Side-chain replacements in a minibinder against DprA

A phenylalanine in the C-terminal tail of the bacterial DNA-processing protein DprA offers a large aromatic ring at one edge of the site considered here. The rest of the site mixes tyrosines, charged side chains and exposed loop backbone.

Target sequence: MNWRDLKENEEFPSFSIPETIGALNEYEKKHAPPKAYYSGNLDLLRRGGRVSVVGSRKPTSNGVKRAIIVSRRLVENGITVVSGLAEGIDTVAHQTALNYNGRTIAVLGTPLNKPYPKSNQELFERLADNQLVISQFPSYTPFQPKNFPIRNRTMALISHATIVIEASEKSGTVHQGWEALRLGRPLYLLENLVRERKLSWAEEMMKYGAQLLTQDNFDDLFYTIPSGIINDECYSDFAA

Starting minibinder, 76 residues: DMEFLFQQMKRFAQSILALLKRRLRPEEFEEFVRRAGQQRNFEQLFRFIREFLIGHGLDDVFQIFENWKEMMKPFV

In silico complex, binder last:
Amino acid sequence: MNWRDLKENEEFPSFSIPETIGALNEYEKKHAPPKAYYSGNLDLLRRGGRVSVVGSRKPTSNGVKRAIIVSRRLVENGITVVSGLAEGIDTVAHQTALNYNGRTIAVLGTPLNKPYPKSNQELFERLADNQLVISQFPSYTPFQPKNFPIRNRTMALISHATIVIEASEKSGTVHQGWEALRLGRPLYLLENLVRERKLSWAEEMMKYGAQLLTQDNFDDLFYTIPSGIINDECYSDFAA
Amino acid sequence: DMEFLFQQMKRFAQSILALLKRRLRPEEFEEFVRRAGQQRNFEQLFRFIREFLIGHGLDDVFQIFENWKEMMKPFV
């Protein structure tokens, strides 16, 4: 079915998050959204490693360069790039995955029939056609800013790890970072968030297991992921 | 809810394995992973982690587990 052919009142197809993602423990299954709506290739949620790449809606030029490097390396290692379709870092992450013939998933904070922001309508359509877009919000849901933090928690849940590229003191990315730590998922902060920007939330998250991402330790990320094509031998998944 | 804490502590320990691998000798790291996986409840796992990390001079890493435990208290 082409998403372009949906009638005005027709809902996108749905799926069960707990049944689709796999490798969720009983706590995660209990607190997961029970279902979501989608367009594209649902197999991106069924197999392989998934890593969120998130950050500022208004990145610096260095932030953009870092997002490209990180996203390209994920793609080159067969990892699906997850992001929220927001402006800035999210957009760069999705575009980089597309440009390097990788896989990417967008998790929306609005219904799929009302993608947001409007500046990303074309990007939404590309992902809906050839990748994956999902939302836990049915089409009748009105625009509600509180739904973006909720979306960020879902994004943490479906990702094996989360990488924050660039952010501000009041970034919405903070919600996803804390959720990743509560879920016991790897959280990587680019080095400059702590060393240069000295963001209070980034420094606090380090006390709870957030790790600095550097060029030297980037490959360490791949064997902290309990599933995916690169995690074929090293560590038993004693957490699942 | 101790089963909840047990499941989440296993996830948390797994999330920082890269840090432990950089701080431990290969044999020590393999021992940590094997023995952590053998623990059957929250109290056993937490006690093992404490004794292991402190015994290897990784008190700073154990503090991270303590901080995590405090963060999880409202969910018990």

Every structure described here, and every gain, loss or lack of change in binding, is computed rather than measured.

At the start, binder helix 1 supplies most of the interface, reaching target residues from Y27 to D220 and F238, while helix 4 lies against the target's W178, L181, R182 and Y208. Each variant makes one replacement in the parent sequence, meaning the best design so far, and is compared with it.

What does F29L do to target engagement?

Result: Engagement is predicted to be stronger. In binder helix 2, F29 has no lasting contact with the target, whereas leucine rests against target Y223. Binder Q14 also gains a hydrogen bond to the backbone of target F238, and binder K21 a salt bridge with target D220. The smaller hydrophobic side chain may let both helices settle closer. F29L is carried forward.

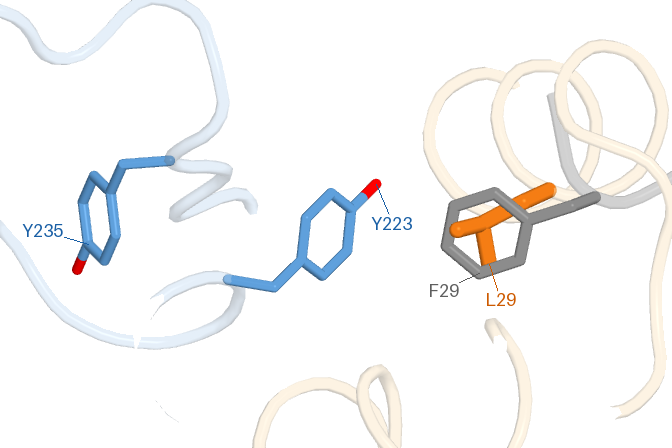
F29L near target Y223 and Y235, with the old side chain gray, the new one orange and target residues blue. The close-ups each come from a single predicted structure, whose polar contacts are dashed; the text follows the consensus of the predictions, so the two can differ.

Is V33K affinity-enhancing, affinity-reducing or affinity-neutral?

Result: Affinity-neutral, by prediction. Valine in helix 2 lies against target F238, and lysine keeps that contact while adding a hydrogen bond to target Y223. Elsewhere, binder R11 loses contact with target A239 and binder I64 with target K207, which may cancel the gain. The parent sequence keeps V33.

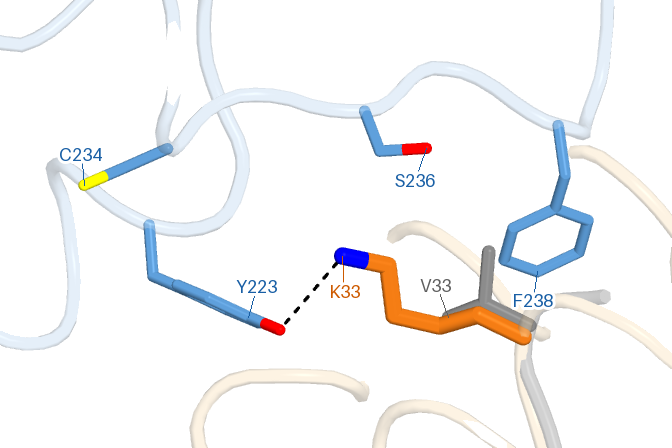
V33K with target Y223, C234, S236 and F238.

Is the R22L variant worth synthesizing if the goal is tighter binding?

Result: No, it is predicted to bind far worse. Arginine in helix 1 forms a salt bridge with target D220, hydrogen-bonds to the backbone of target D216 and leans on target N217. Leucine only grazes D220, and binder R11, Q14 and I64 lose contacts too. A nonpolar side chain seems poorly matched to this acidic patch, so R22 stays.

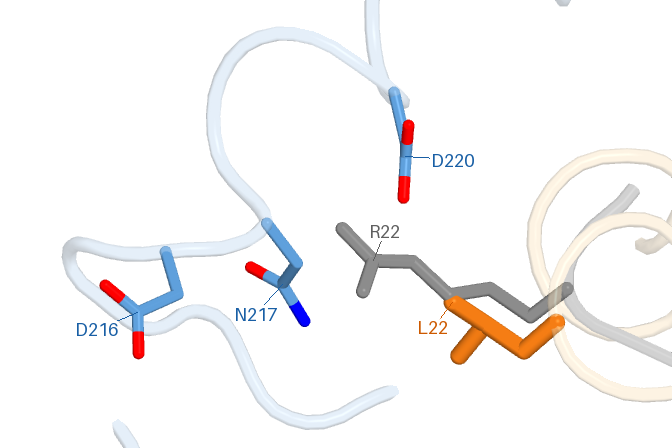
R22L beside target D216, N217 and D220.

Does the R11N variant gain or lose affinity compared with the parent sequence?

Result: It loses predicted affinity. From helix 1, R11 makes salt bridges with the target's E28 and D237, bonds to the backbone of A23 and touches G184 and A239. Asparagine keeps the G184 contact, bonds to the backbone of target L183 and removes a positive charge near target R185. Binder Q8 gains a hydrogen bond, while binder Q7 and Q14 lose contacts. Arginine's reach and salt bridges apparently outweigh any repulsion, and R11 is retained.

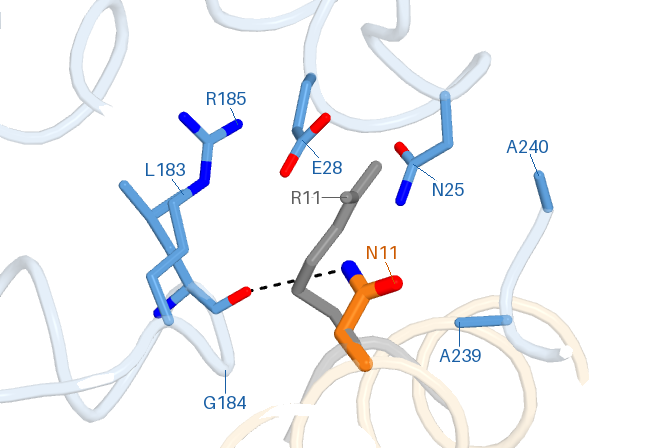
R11N among target residues including E28, L183, G184, R185 and A239.

What consequence would you predict for target engagement from R22W?

Result: Weaker engagement is expected. Tryptophan lies against target D220 and hydrogen-bonds to it, but gives up the salt bridge and the contacts with target D216 and N217. Binder R11 and Q14 again lose contacts with the target's tail. Keeping a polar link to D220 may explain why the loss is smaller than with leucine. Arginine remains in place.

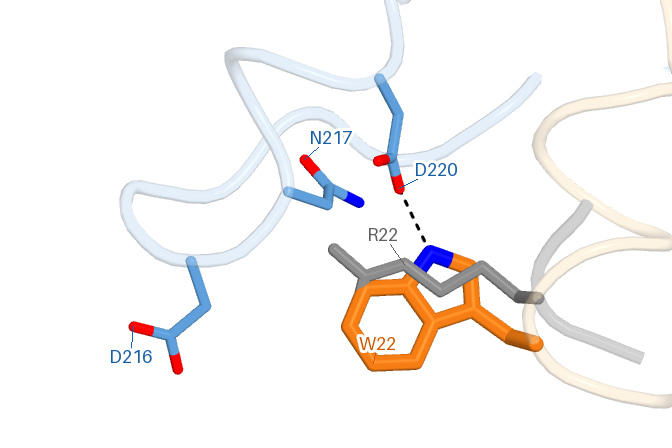
R22W beside target D216, N217 and D220.

How would you categorise I16G: affinity-enhancing, affinity-reducing or affinity-neutral?

Result: It is modelled as affinity-neutral. This helix 1 isoleucine only brushes target G209 and Q211, and glycine makes no persistent contact. Glycine generally destabilises helices, but no penalty shows here, and there seems to be little interface to lose. The replacement is not kept.

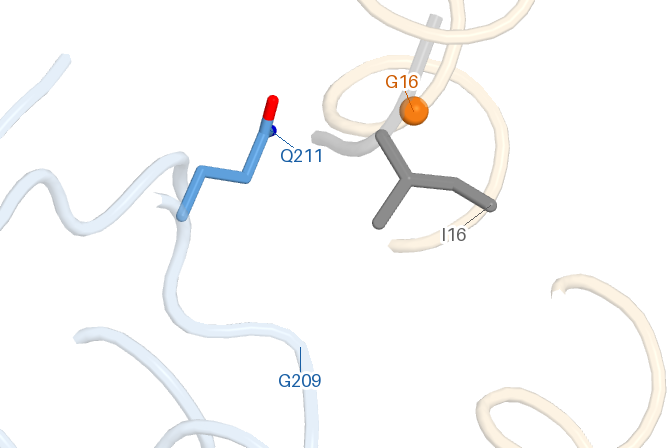
I16G near target G209 and Q211.

Would the D1M variant be worth making for tighter binding?

Result: Probably not, as predicted binding looks unchanged. The aspartate sits in a loop at the binder's N-terminus, just within reach of target Y27. Methionine finds no stable partner, so its hydrophobic surface presumably goes unused. D1 stays.

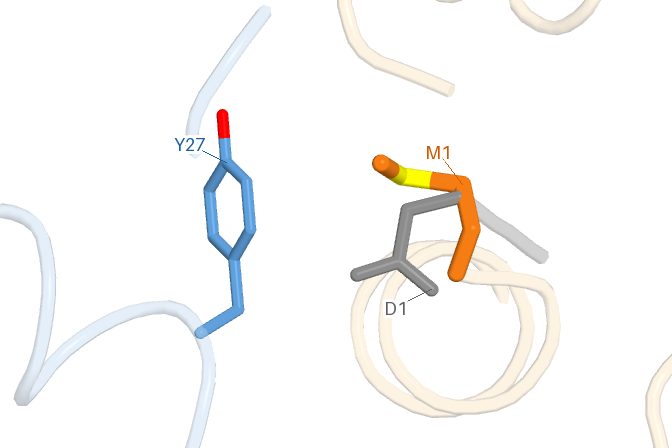
D1M near target Y27.

Relative to the parent sequence, does Q7E gain or lose affinity?

Result: Neither, since computed affinity is conserved. Glutamine in helix 1 rests on target Y27, while glutamate makes only glancing contact with target N25 and A239. The new charge forms no salt bridge, and the lost contact appears to matter little. Q7 is retained.

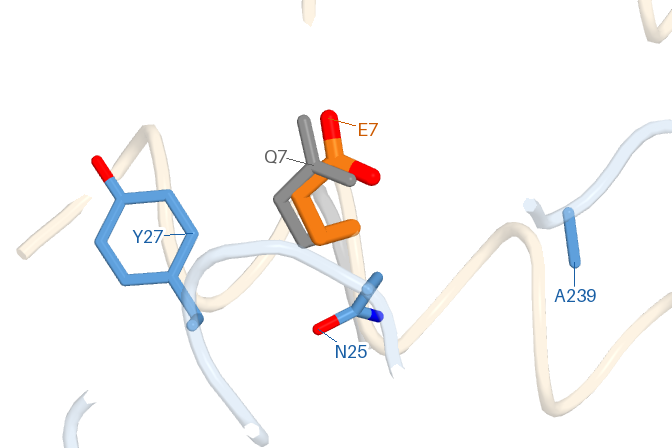
Q7E with target N25, Y27 and A239.

How is I16Q likely to affect target engagement?

Result: The prediction is stronger engagement. Where isoleucine merely skims the surface, glutamine lies against target G209 and hydrogen-bonds to its backbone. A glycine in the target leaves its backbone accessible to an amide side chain. Because removing the binder's side chain in I16G is neutral, the benefit probably comes from this new interaction more than from shedding isoleucine. I16Q joins F29L in the parent sequence.

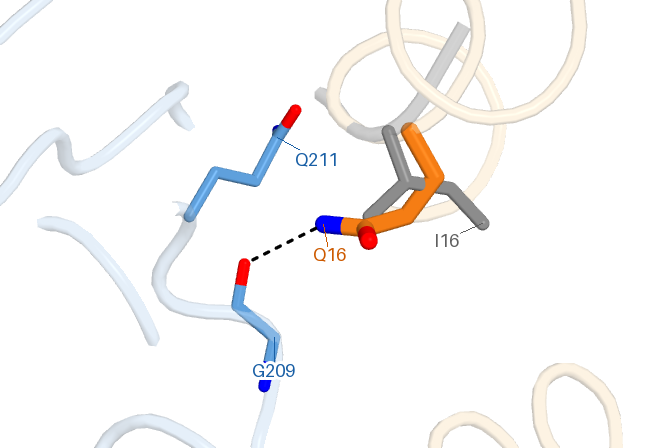
I16Q near target G209 and Q211.

Does F4L count as affinity-enhancing, affinity-reducing or affinity-neutral?

Result: Affinity-enhancing, as modelled. Near the start of helix 1, phenylalanine contacts target Y27, and leucine contacts both Y27 and its neighbour E26. Binder M72 and V76 also come into contact with Y27. The less bulky side chain may let the binder's C-terminal end close around the tyrosine. F4L is carried forward.

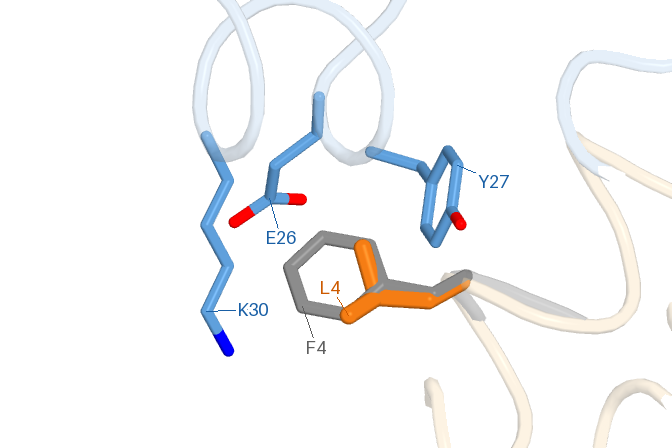
F4L with target E26, Y27 and K30.

If tighter binding is the aim, does L4I merit synthesis?

Result: Probably not, because binding is expected to stay about the same. Isoleucine holds on to target Y27 but loses target E26. This suggests that an aliphatic side chain of this size beside the tyrosine matters more than the E26 contact. The parent sequence keeps L4.

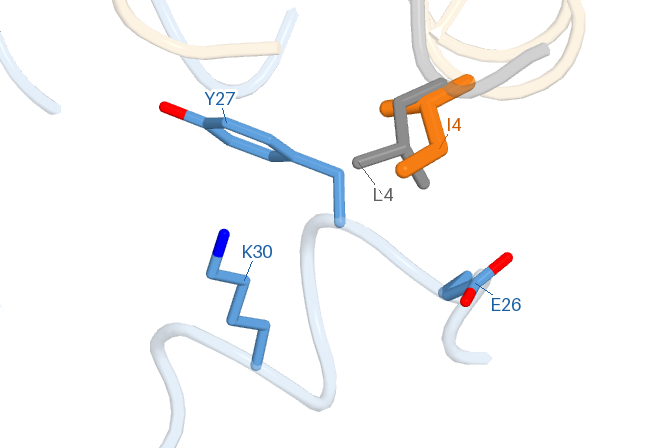
L4I with target E26, Y27 and K30.

Is affinity gained or lost when A36S is made in the parent sequence?

Result: Neither, according to the prediction. Alanine in helix 2 sits against target F238, and the more polar serine scarcely reaches the ring. Binder Q14 also loses its hydrogen bond to the backbone of target A239. Both changes seem tolerable, and A36 stays.

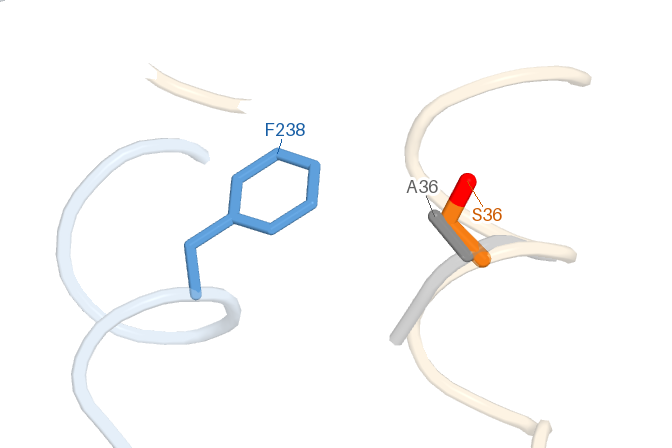
A36S beside target F238.

What should M72I mean for target engagement?

Result: No change in engagement is predicted. In helix 4, methionine and isoleucine both contact target Y27 and R182. Either hydrophobic shape can apparently cover the aromatic ring and the neighbouring arginine. M72 is retained.

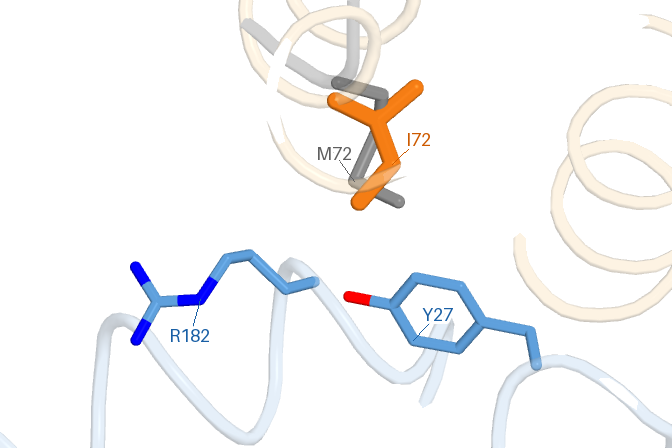
M72I with target Y27 and R182.

Which describes L19T: affinity-enhancing, affinity-reducing or affinity-neutral?

Result: It is computed to be affinity-neutral. Leucine in helix 1 has only marginal contact with target Q211, whereas threonine hydrogen-bonds to it through both side chain and backbone. The contacts alone do not explain the lack of benefit, although exposed hydrogen bonds often just replace bonds to water. L19 stays.

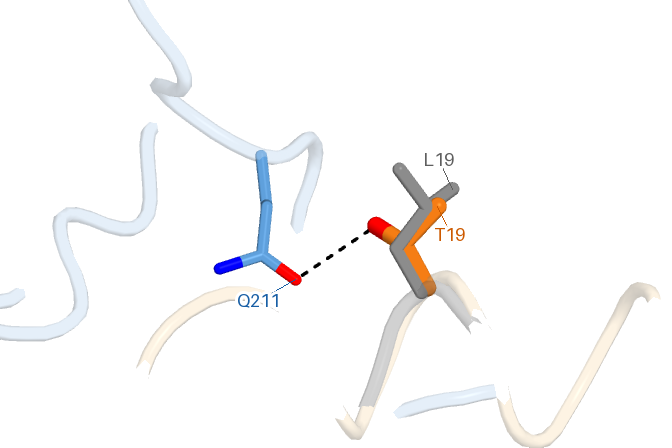
L19T beside target Q211.

Is S15E worth synthesizing in pursuit of tighter binding?

Result: No, its predicted binding is far worse. Serine in helix 1 fits against target R185 and P186, with its backbone hydrogen-bonded to target Q211. Glutamate adds contact with target G184 but loses that bond. Binder Q16 also loses its hold on target G209, and binder I64 its contact with target K207. The longer, charged side chain probably does not fit and displaces the helix. S15 is kept.

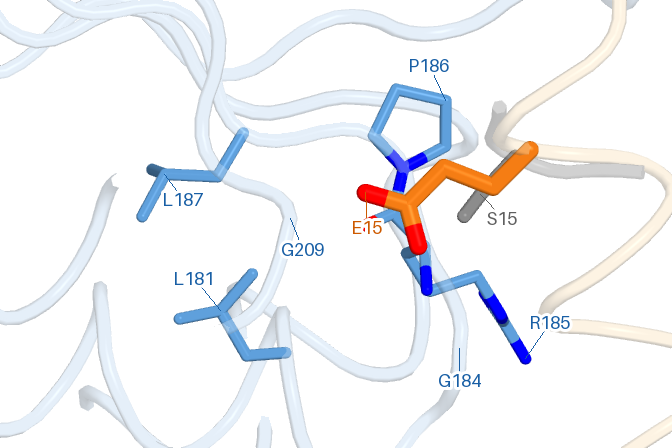
S15E among target residues including G184, R185, P186 and G209.

Compared with the parent sequence, does L17K gain or lose affinity?

Result: Neither, as modelled affinity is about the same. Leucine in helix 1 touches target Y223 and F238, while lysine keeps only Y223. Binder A13 and Q14 also lose contact with F238, and Q14 loses its bond to the backbone of target A239. The contacts do not explain why this costs so little. The replacement is not adopted.

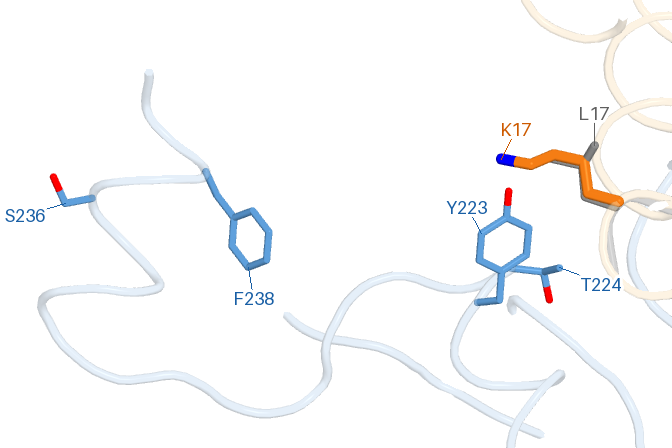
L17K with target Y223, T224, S236 and F238.

The best design overall is F4L/I16Q/F29L. It ranks far above the starting design in the predictions, and its interface is modelled with confidence.

Final sequence: DMELLFQQMKRFAQSQLALLKRRLRPEELEEFVRRAGQQRNFEQLFRFIREFLIGHGLDDVFQIFENWKEMMKPFV

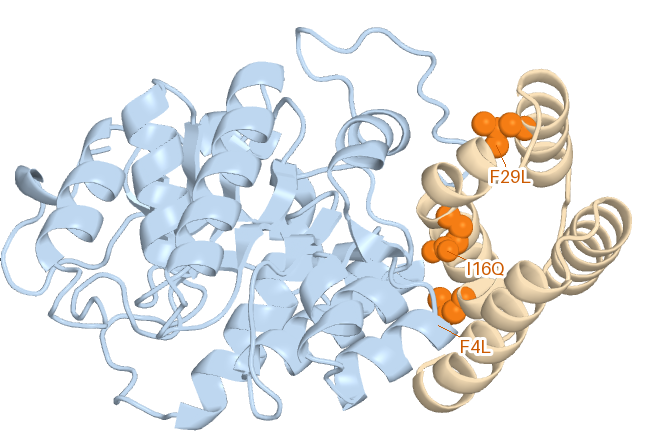
The whole final complex, with the target pale blue, the binder pale orange and the side chains of F4L/I16Q/F29L as orange spheres.

Against this target, the predictions favor an interface carried by binder helix 1, with helix 4 covering the target's R182 and Y208. They favor arginine at position 11 to reach target E28 and D237, a small serine at 15 against target R185 and P186, and glutamine at 16 to bond to the backbone of target G209. Arginine is also the best residue tried at 22, facing the acidic patch, although in the final model it touches only target N217 and binder K21 makes the salt bridge with target D220.

Beside the target's tyrosines, the predictions favor medium-sized aliphatic side chains: leucine or isoleucine at binder position 4 for Y27, and leucine at 29 for Y223. Binder positions 1, 7, 17, 19, 33, 36 and 72 tolerate the replacements tried without benefit, even where a hydrogen bond is added. The changes to avoid, by these predictions, are a long acidic side chain at 15, a hydrophobic one at 22 and a short neutral one at 11.